# A nanobody against Pyrobaculum aerophilum family 453

The starting design is a nanobody modelled against a mostly helical surface of the family 453 protein from P. aerophilum, with all three CDR loops in contact.

Target sequence: MCLTSDSVLKFYEELDAPLKLLIHYRLKAKFGKSFQEIVSEDPHNVYKALSEALGVHNAELFLHMLYNWLIKKNCATELKYVEMFLGKNLAVGAS

Starting nanobody: EVQLVESGGGVVQPGGSLRLSCVASRIDLRYRVMAWYRQTPGNQRDWLATIDVDGNGYYADSVKGRFTVSRDNAKNTVYLQMNSLRPEDTALYYCRDLFEDYWGQGTLVTVSS

Folding the sequences together gives this model.
Amino acid sequence: MCLTSDSVLKFYEELDAPLKLLIHYRLKAKFGKSFQEIVSEDPHNVYKALSEALGVHNAELFLHMLYNWLIKKNCATELKYVEMFLGKNLAVGAS
Amino acid sequence: EVQLVESGGGVVQPGGSLRLSCVASRIDLRYRVMAWYRQTPGNQRDWLATIDVDGNGYYADSVKGRFTVSRDNAKNTVYLQMNSLRPEDTALYYCRDLFEDYWGQGTLVTVSS
């Protein structure tokens, strides 16, 4: 299975350094936790955490970036599975 | 189509100041994470500053304390205030939507004695 917490963490580590640093600072400011800690504790909290830290628009873009990255790694998946894995469906007010 | 247009570049003496503007069309900068980069001929683009959706600025060590990023959401514009300019700040300056990877065409800053 290629959609896992480990692959999400690998994607994060491969992000452009300014973007990775921003995500780190914003999550630390909002939750006192790194991206890695949030993913390791429960990946279903990631979308909500990013939405609160960066805004809903940028959280959506993060999901699309991860999806595209997984496709480039020959991971057979769909955007809806990425959304479910990171908890977007659990954040039902995102319409 | 989305357009980012930088302006405010020019020629300035060392120690001087310039304010760069990045005006967006067809994209609402209020909800975007925006960044400033610069590039000299033959070199990669160097990250300088990022402004988040709440208006907080983040800076590369090379410009920290001299450059300030800000936004005016009513004008759909992001600014880079550059103070205490040095000859090594001479470059083409770009703004970028950090998540969507939209780039402007750049504005030239020349710092020379």

Numbering is sequential along each chain rather than by an antibody scheme. All structures and binding effects here are computed, not measured.

CDR1 lies against the target's His57, Asn58 and Leu22. CDR2 meets the target's Leu22, Tyr25 and Arg26, while CDR3 covers its Pro18, Leu19 and Leu61 and forms a salt bridge with its Asp16. The nanobody's framework residue Trp47 also rests on target Pro18. Each mutant is made from the best design so far and compared with it.

## CDR2 and the contact with target His57

What happens when Val53 goes to Asp and Tyr58 to Ile? The valine grazes target Leu54 and Asn58, and the tyrosine rests on target Leu22 and Tyr25. The mutant ranks far lower, with no reliable binding pose. A charge beside a leucine could be costly, as could losing the broad ring.

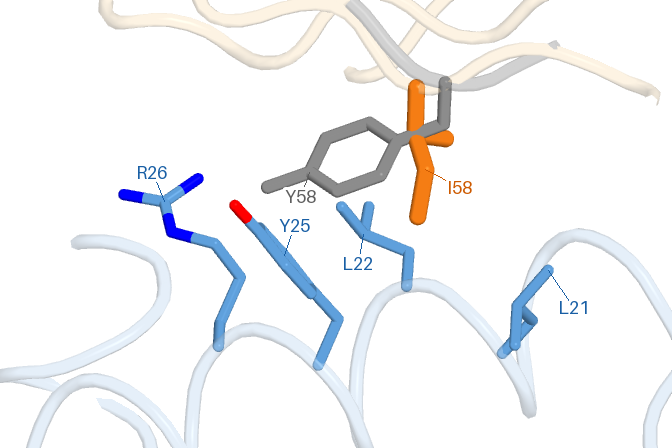
Tyr58 to Ile near target Leu21, Leu22, Tyr25 and Arg26, with the old side chain gray, the new one orange and target residues blue. These views use one predicted model apiece and draw its polar contacts as dashes; a bond that most other predictions lack is treated as absent in the text.

How about Tyr31 to Thr? The tyrosine lies against target His57, and its backbone hydrogen-bonds to target Asn58. Predicted binding is essentially unchanged, and the starting design stays. Threonine keeps both interactions, suggesting that the ring is dispensable.

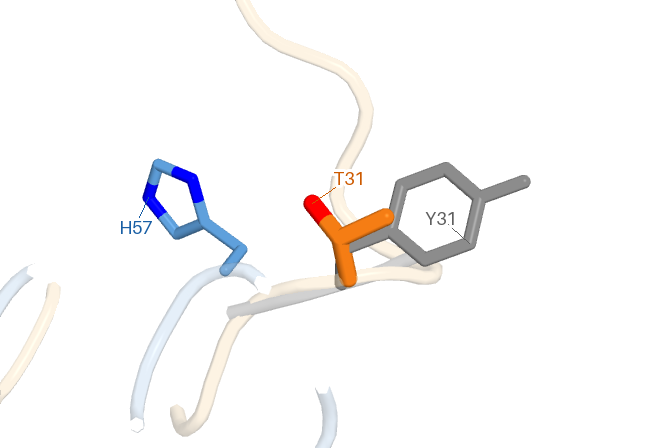
Tyr31 to Thr beside target His57.

What follows from Asp52 to Glu, Asp54 to Phe and Tyr58 to Lys? Both aspartates form salt bridges with target Arg26, and the tyrosine covers target Leu22 and Tyr25. Predicted binding is greatly reduced, and the placement becomes uncertain. Both salt bridges are disturbed and a positive charge arrives near the arginine, so several causes are plausible.

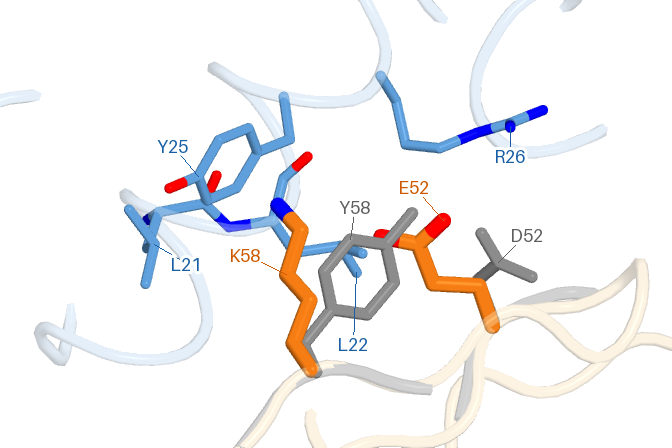
Asp52 to Glu and Tyr58 to Lys, overlaid on the earlier pose, near target Leu22, Tyr25 and Arg26.

## CDR3 and its partners in CDR2

Where do Asn56 to Glu and Leu98 to Ile lead? The asparagine brushes target Arg26, while the leucine sits on target Pro18 and Leu19. The mutant comes out far behind in the prediction, without a dependable pose. Isoleucine branches nearer the backbone and may fit poorly, though the glutamate could also be responsible.

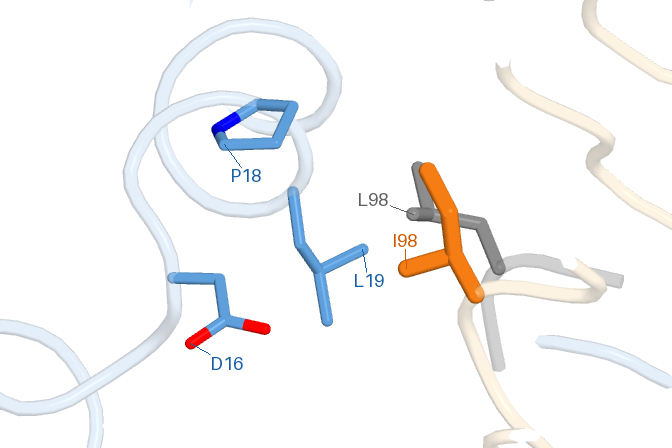
Leu98 to Ile near target Asp16, Pro18 and Leu19.

What about Thr50 to Ser, Asp52 to Asn and Phe99 to Tyr? Thr50 lightly touches target Pro18 and Leu22, Asp52 pairs with target Arg26, and Phe99 nestles against target Leu19, Asn58 and Leu61. The combination is predicted to destabilize the complex severely, leaving no clear pose. Neutralizing the aspartate or pushing a hydroxyl among leucines might each explain it.

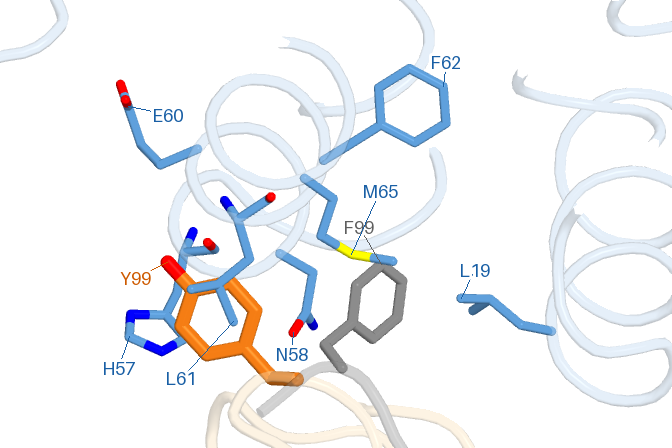
Phe99 to Tyr, overlaid on the earlier pose, near target Leu19, Asn58, Leu61 and Phe62.

How do Arg96 to Ile and Phe99 to Leu fare? The arginine pairs with target Asp16, and the phenylalanine contacts target Leu19, Asn58 and Leu61. This mutant ranks much lower and cannot be placed with confidence. It gives up a salt bridge and an aromatic ring together, and either loss may matter.

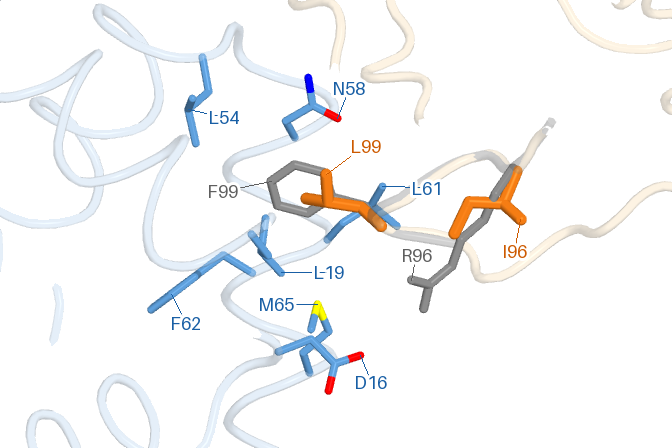
Arg96 to Ile and Phe99 to Leu near target Asp16, Leu19, Asn58 and Leu61.

## Around target Leu54, Leu22 and Arg26

What does Val53 to Ile do? The valine only just reaches target Leu54 and Asn58. Predicted binding is improved, and this becomes the best design so far. Ile53 packs against target Leu54, and the nanobody's Thr50 settles onto target Leu22. The extra carbon probably closes a small hydrophobic gap.

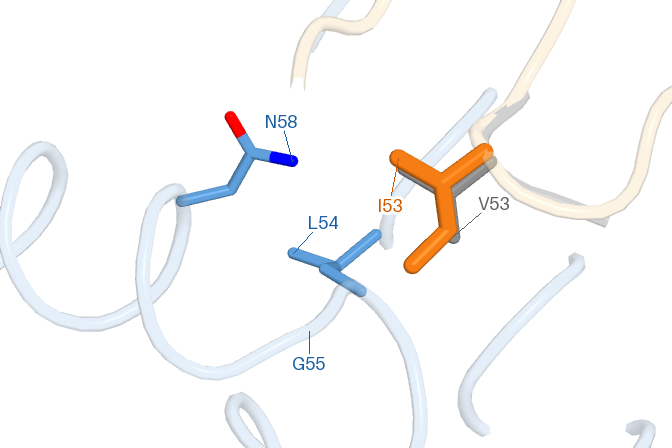
Val53 to Ile near target Leu54, Gly55 and Asn58.

With Ile53 in place, what comes of Thr50 to Met and Asp52 to Tyr? The threonine touches target Leu22, and the aspartate pairs with target Arg26. The mutant falls far behind in the prediction, with no trustworthy pose. Two larger side chains may crowd the interface, and tyrosine cannot form the salt bridge.

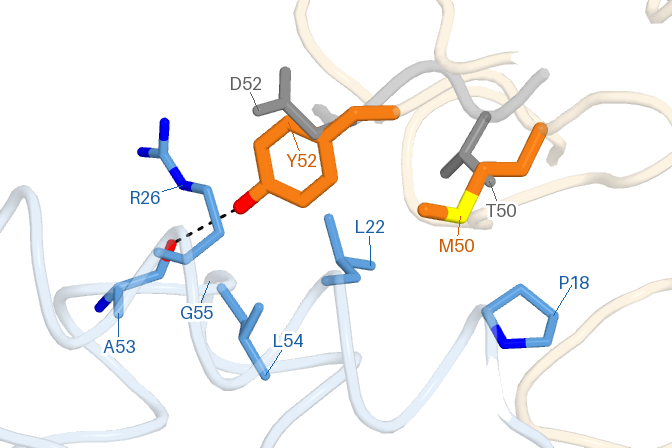
Thr50 to Met and Asp52 to Tyr near target Pro18, Leu22, Arg26 and Leu54.

What if Tyr31 goes to Thr, Ile53 back to Val and Phe99 to Ile? Tyr31 meets target His57 and Asn58, Ile53 meets target Leu54, and Phe99 spans target Leu19, Leu54, Asn58 and Leu61. Predicted binding drops sharply and the pose is unresolved. Thr31 with Val53 has already performed like the starting design, so suspicion falls mainly on losing the Phe99 ring.

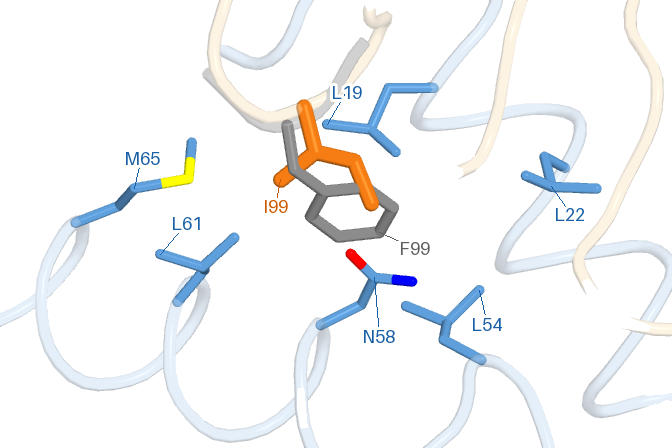
Phe99 to Ile near target Leu19, Leu54, Asn58 and Leu61.

And Val33 to Ile with Ile53 to Thr? The old residues rest on target Leu22 and Leu54, respectively. The mutant ranks lower. Ile33 extends to target Asn58, but Thr53 merely skims target Leu54 and Asn58, and the nanobody's Thr50 loses its packing on target Leu22. The smaller, more polar residue at 53 likely undoes the earlier gain.

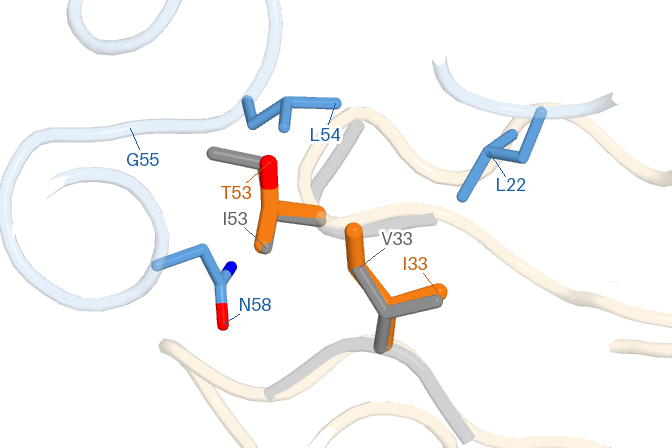
Val33 to Ile and Ile53 to Thr near target Leu22, Leu54 and Asn58.

What is the effect of Val33 to Asn and Glu100 to Phe? The valine contacts target Leu22, and the glutamate lies along target Leu61. The pair is predicted to destabilize the complex greatly. Both new residues keep those partners, but the nanobody's Arg32 loses its hydrogen bond and packing with target His57, and Thr50 slips off target Leu22. A polar amide may suit that leucine poorly, though neither mutation is tested separately.

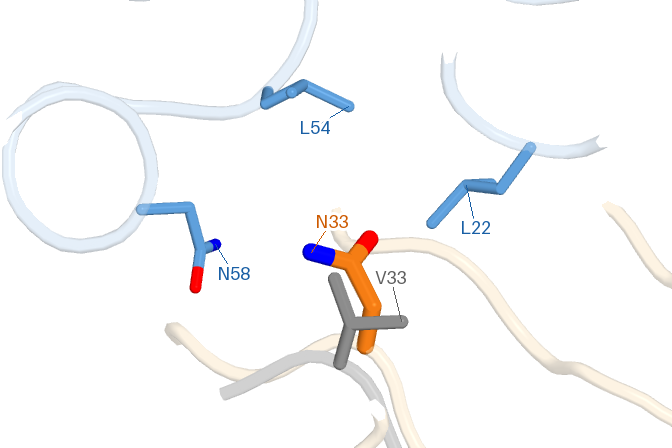
Val33 to Asn near target Leu22, Leu54 and Asn58.

What does Asp52 to Glu do alone? The aspartate forms a salt bridge with target Arg26. The mutant ranks far lower, and no convincing pose emerges. Since the charge is preserved, the extra length probably misplaces the carboxylate or crowds its neighbours. This mutation could by itself account for the earlier triple mutant containing it.

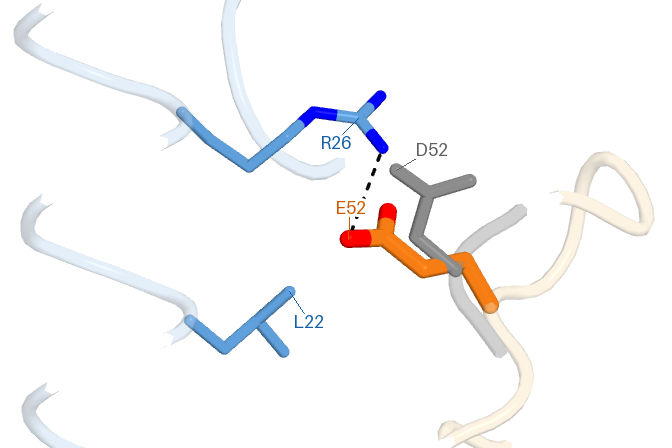
Asp52 to Glu near target Leu22 and Arg26.

How do Val33 to Pro, Asp52 to Gly and Arg96 to Lys combine? The original residues meet target Leu22, Arg26 and Asp16, respectively. Predicted binding is much reduced, with the pose left in doubt. Glycine removes the seemingly sensitive carboxylate, although proline may also distort CDR1 and lysine may pair less well with target Asp16.

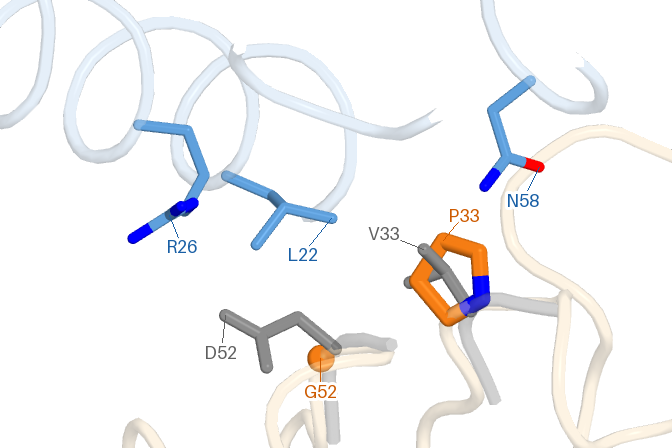
Val33 to Pro and Asp52 to Gly near target Leu22, Arg26 and Asn58.

## Target His57, Asn58 and their surroundings

What happens with Tyr31 to Ile and Asp54 to Phe? The tyrosine contacts target His57 and Asn58, and the aspartate pairs with target Arg26. The mutant comes out ahead in the prediction and is now the best design so far. Ile31 retains the packing and backbone hydrogen bond, while Phe54 lies against target Arg26 and Ala53. A ring can pack along an arginine, which may repay the lost salt bridge while the nanobody's Asp52 keeps its own. The credit cannot be divided between the two mutations.

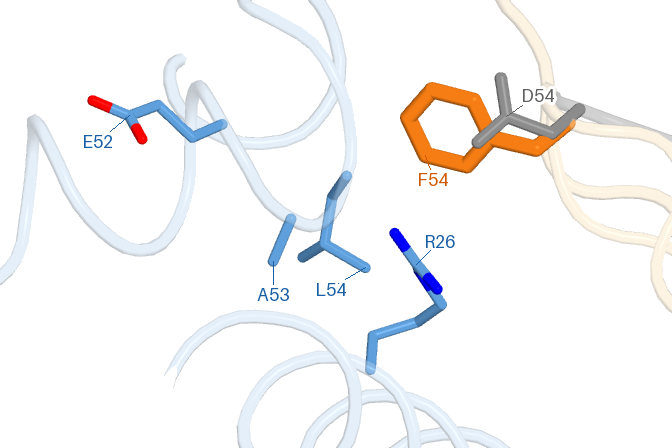
Asp54 to Phe near target Arg26, Glu52, Ala53 and Leu54.

From there, what about Asn56 to Ala and Phe99 to Asn? Asn56 hardly touches target Arg26, whereas Phe99 presses on target Leu19, Asn58 and Leu61. The mutant ranks far lower and lacks a credible pose. The likelier cause is a small polar group replacing the ring among leucines.

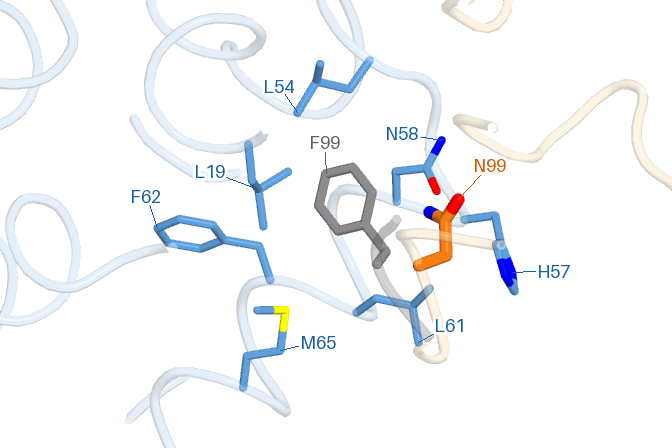
Phe99 to Asn, overlaid on the earlier pose, near target Leu19, Leu54, Asn58 and Leu61.

What results from Arg32 to His, Val33 to Ile and Thr50 to Val? Arg32 packs against and hydrogen-bonds to target His57, Val33 touches target Leu22, and Thr50 now only grazes target Pro18 and Leu22. The set is predicted to stabilize the complex and is kept. His32 still packs on target His57, while the nanobody's Glu100 now supplies a hydrogen bond to it. Ile33 reaches target Leu22, Leu54 and Asn58, and Val50 packs on target Leu22. Fuller hydrophobic packing may explain the gain, but no single mutation is isolated.

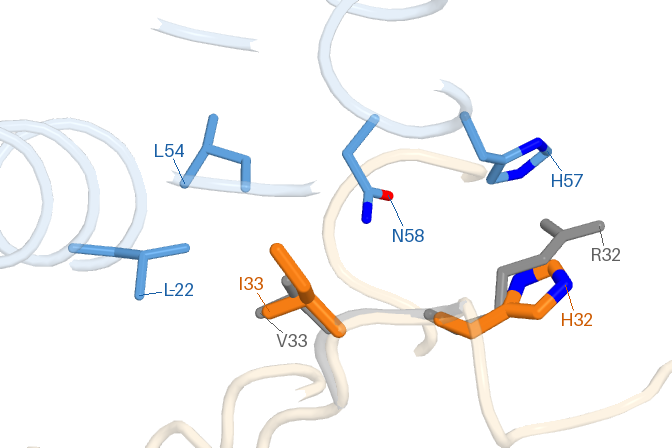
Arg32 to His and Val33 to Ile near target Leu22, Leu54, His57 and Asn58.

## What this target wants

The best design overall carries Ile31, His32, Ile33, Val50, Ile53 and Phe54. It ranks far higher than the start, with a confidently predicted interface.

Final nanobody: EVQLVESGGGVVQPGGSLRLSCVASRIDLRIHIMAWYRQTPGNQRDWLAVIDIFGNGYYADSVKGRFTVSRDNAKNTVYLQMNSLRPEDTALYYCRDLFEDYWGQGTLVTVSS

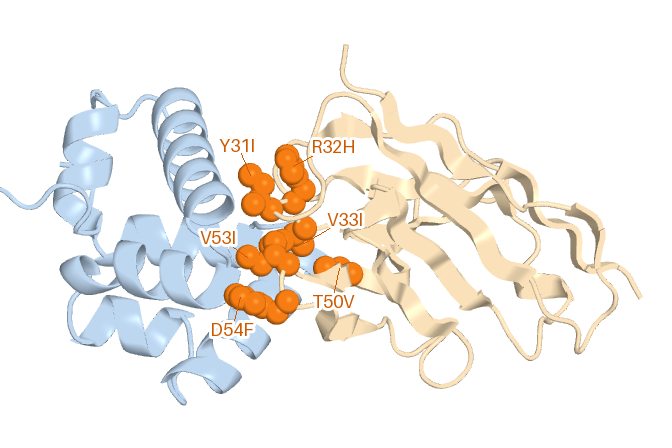
The final complex, with the target pale blue, the nanobody pale orange and side chains that differ from the start as orange spheres.

The predictions favor close hydrophobic packing on the target's leucines: Ile53 against target Leu54, Ile33 and Val50 against target Leu22, and Phe99 amid target Leu19, Leu22, Leu54 and Leu61. Of these, only Ile53 is shown to help by itself. They also favor keeping Leu98 on target Pro18 and Leu19, and Tyr58 on target Leu22 and Tyr25.

Around this patch, the favored design pairs the short carboxylate of Asp52 with target Arg26, and Arg96 with target Asp16. Position 54 accepts an aromatic ring. Position 31 tolerates varied side chains, probably because its hydrogen bond uses the backbone, while His32 and Glu100 engage target His57.

The clearest thing to avoid is replacing Asp52, even with glutamate. Every mutant that replaces Phe99, Tyr58 or Arg96, or puts a polar residue at 33 or 53, also ranks lower, although each carries other mutations too.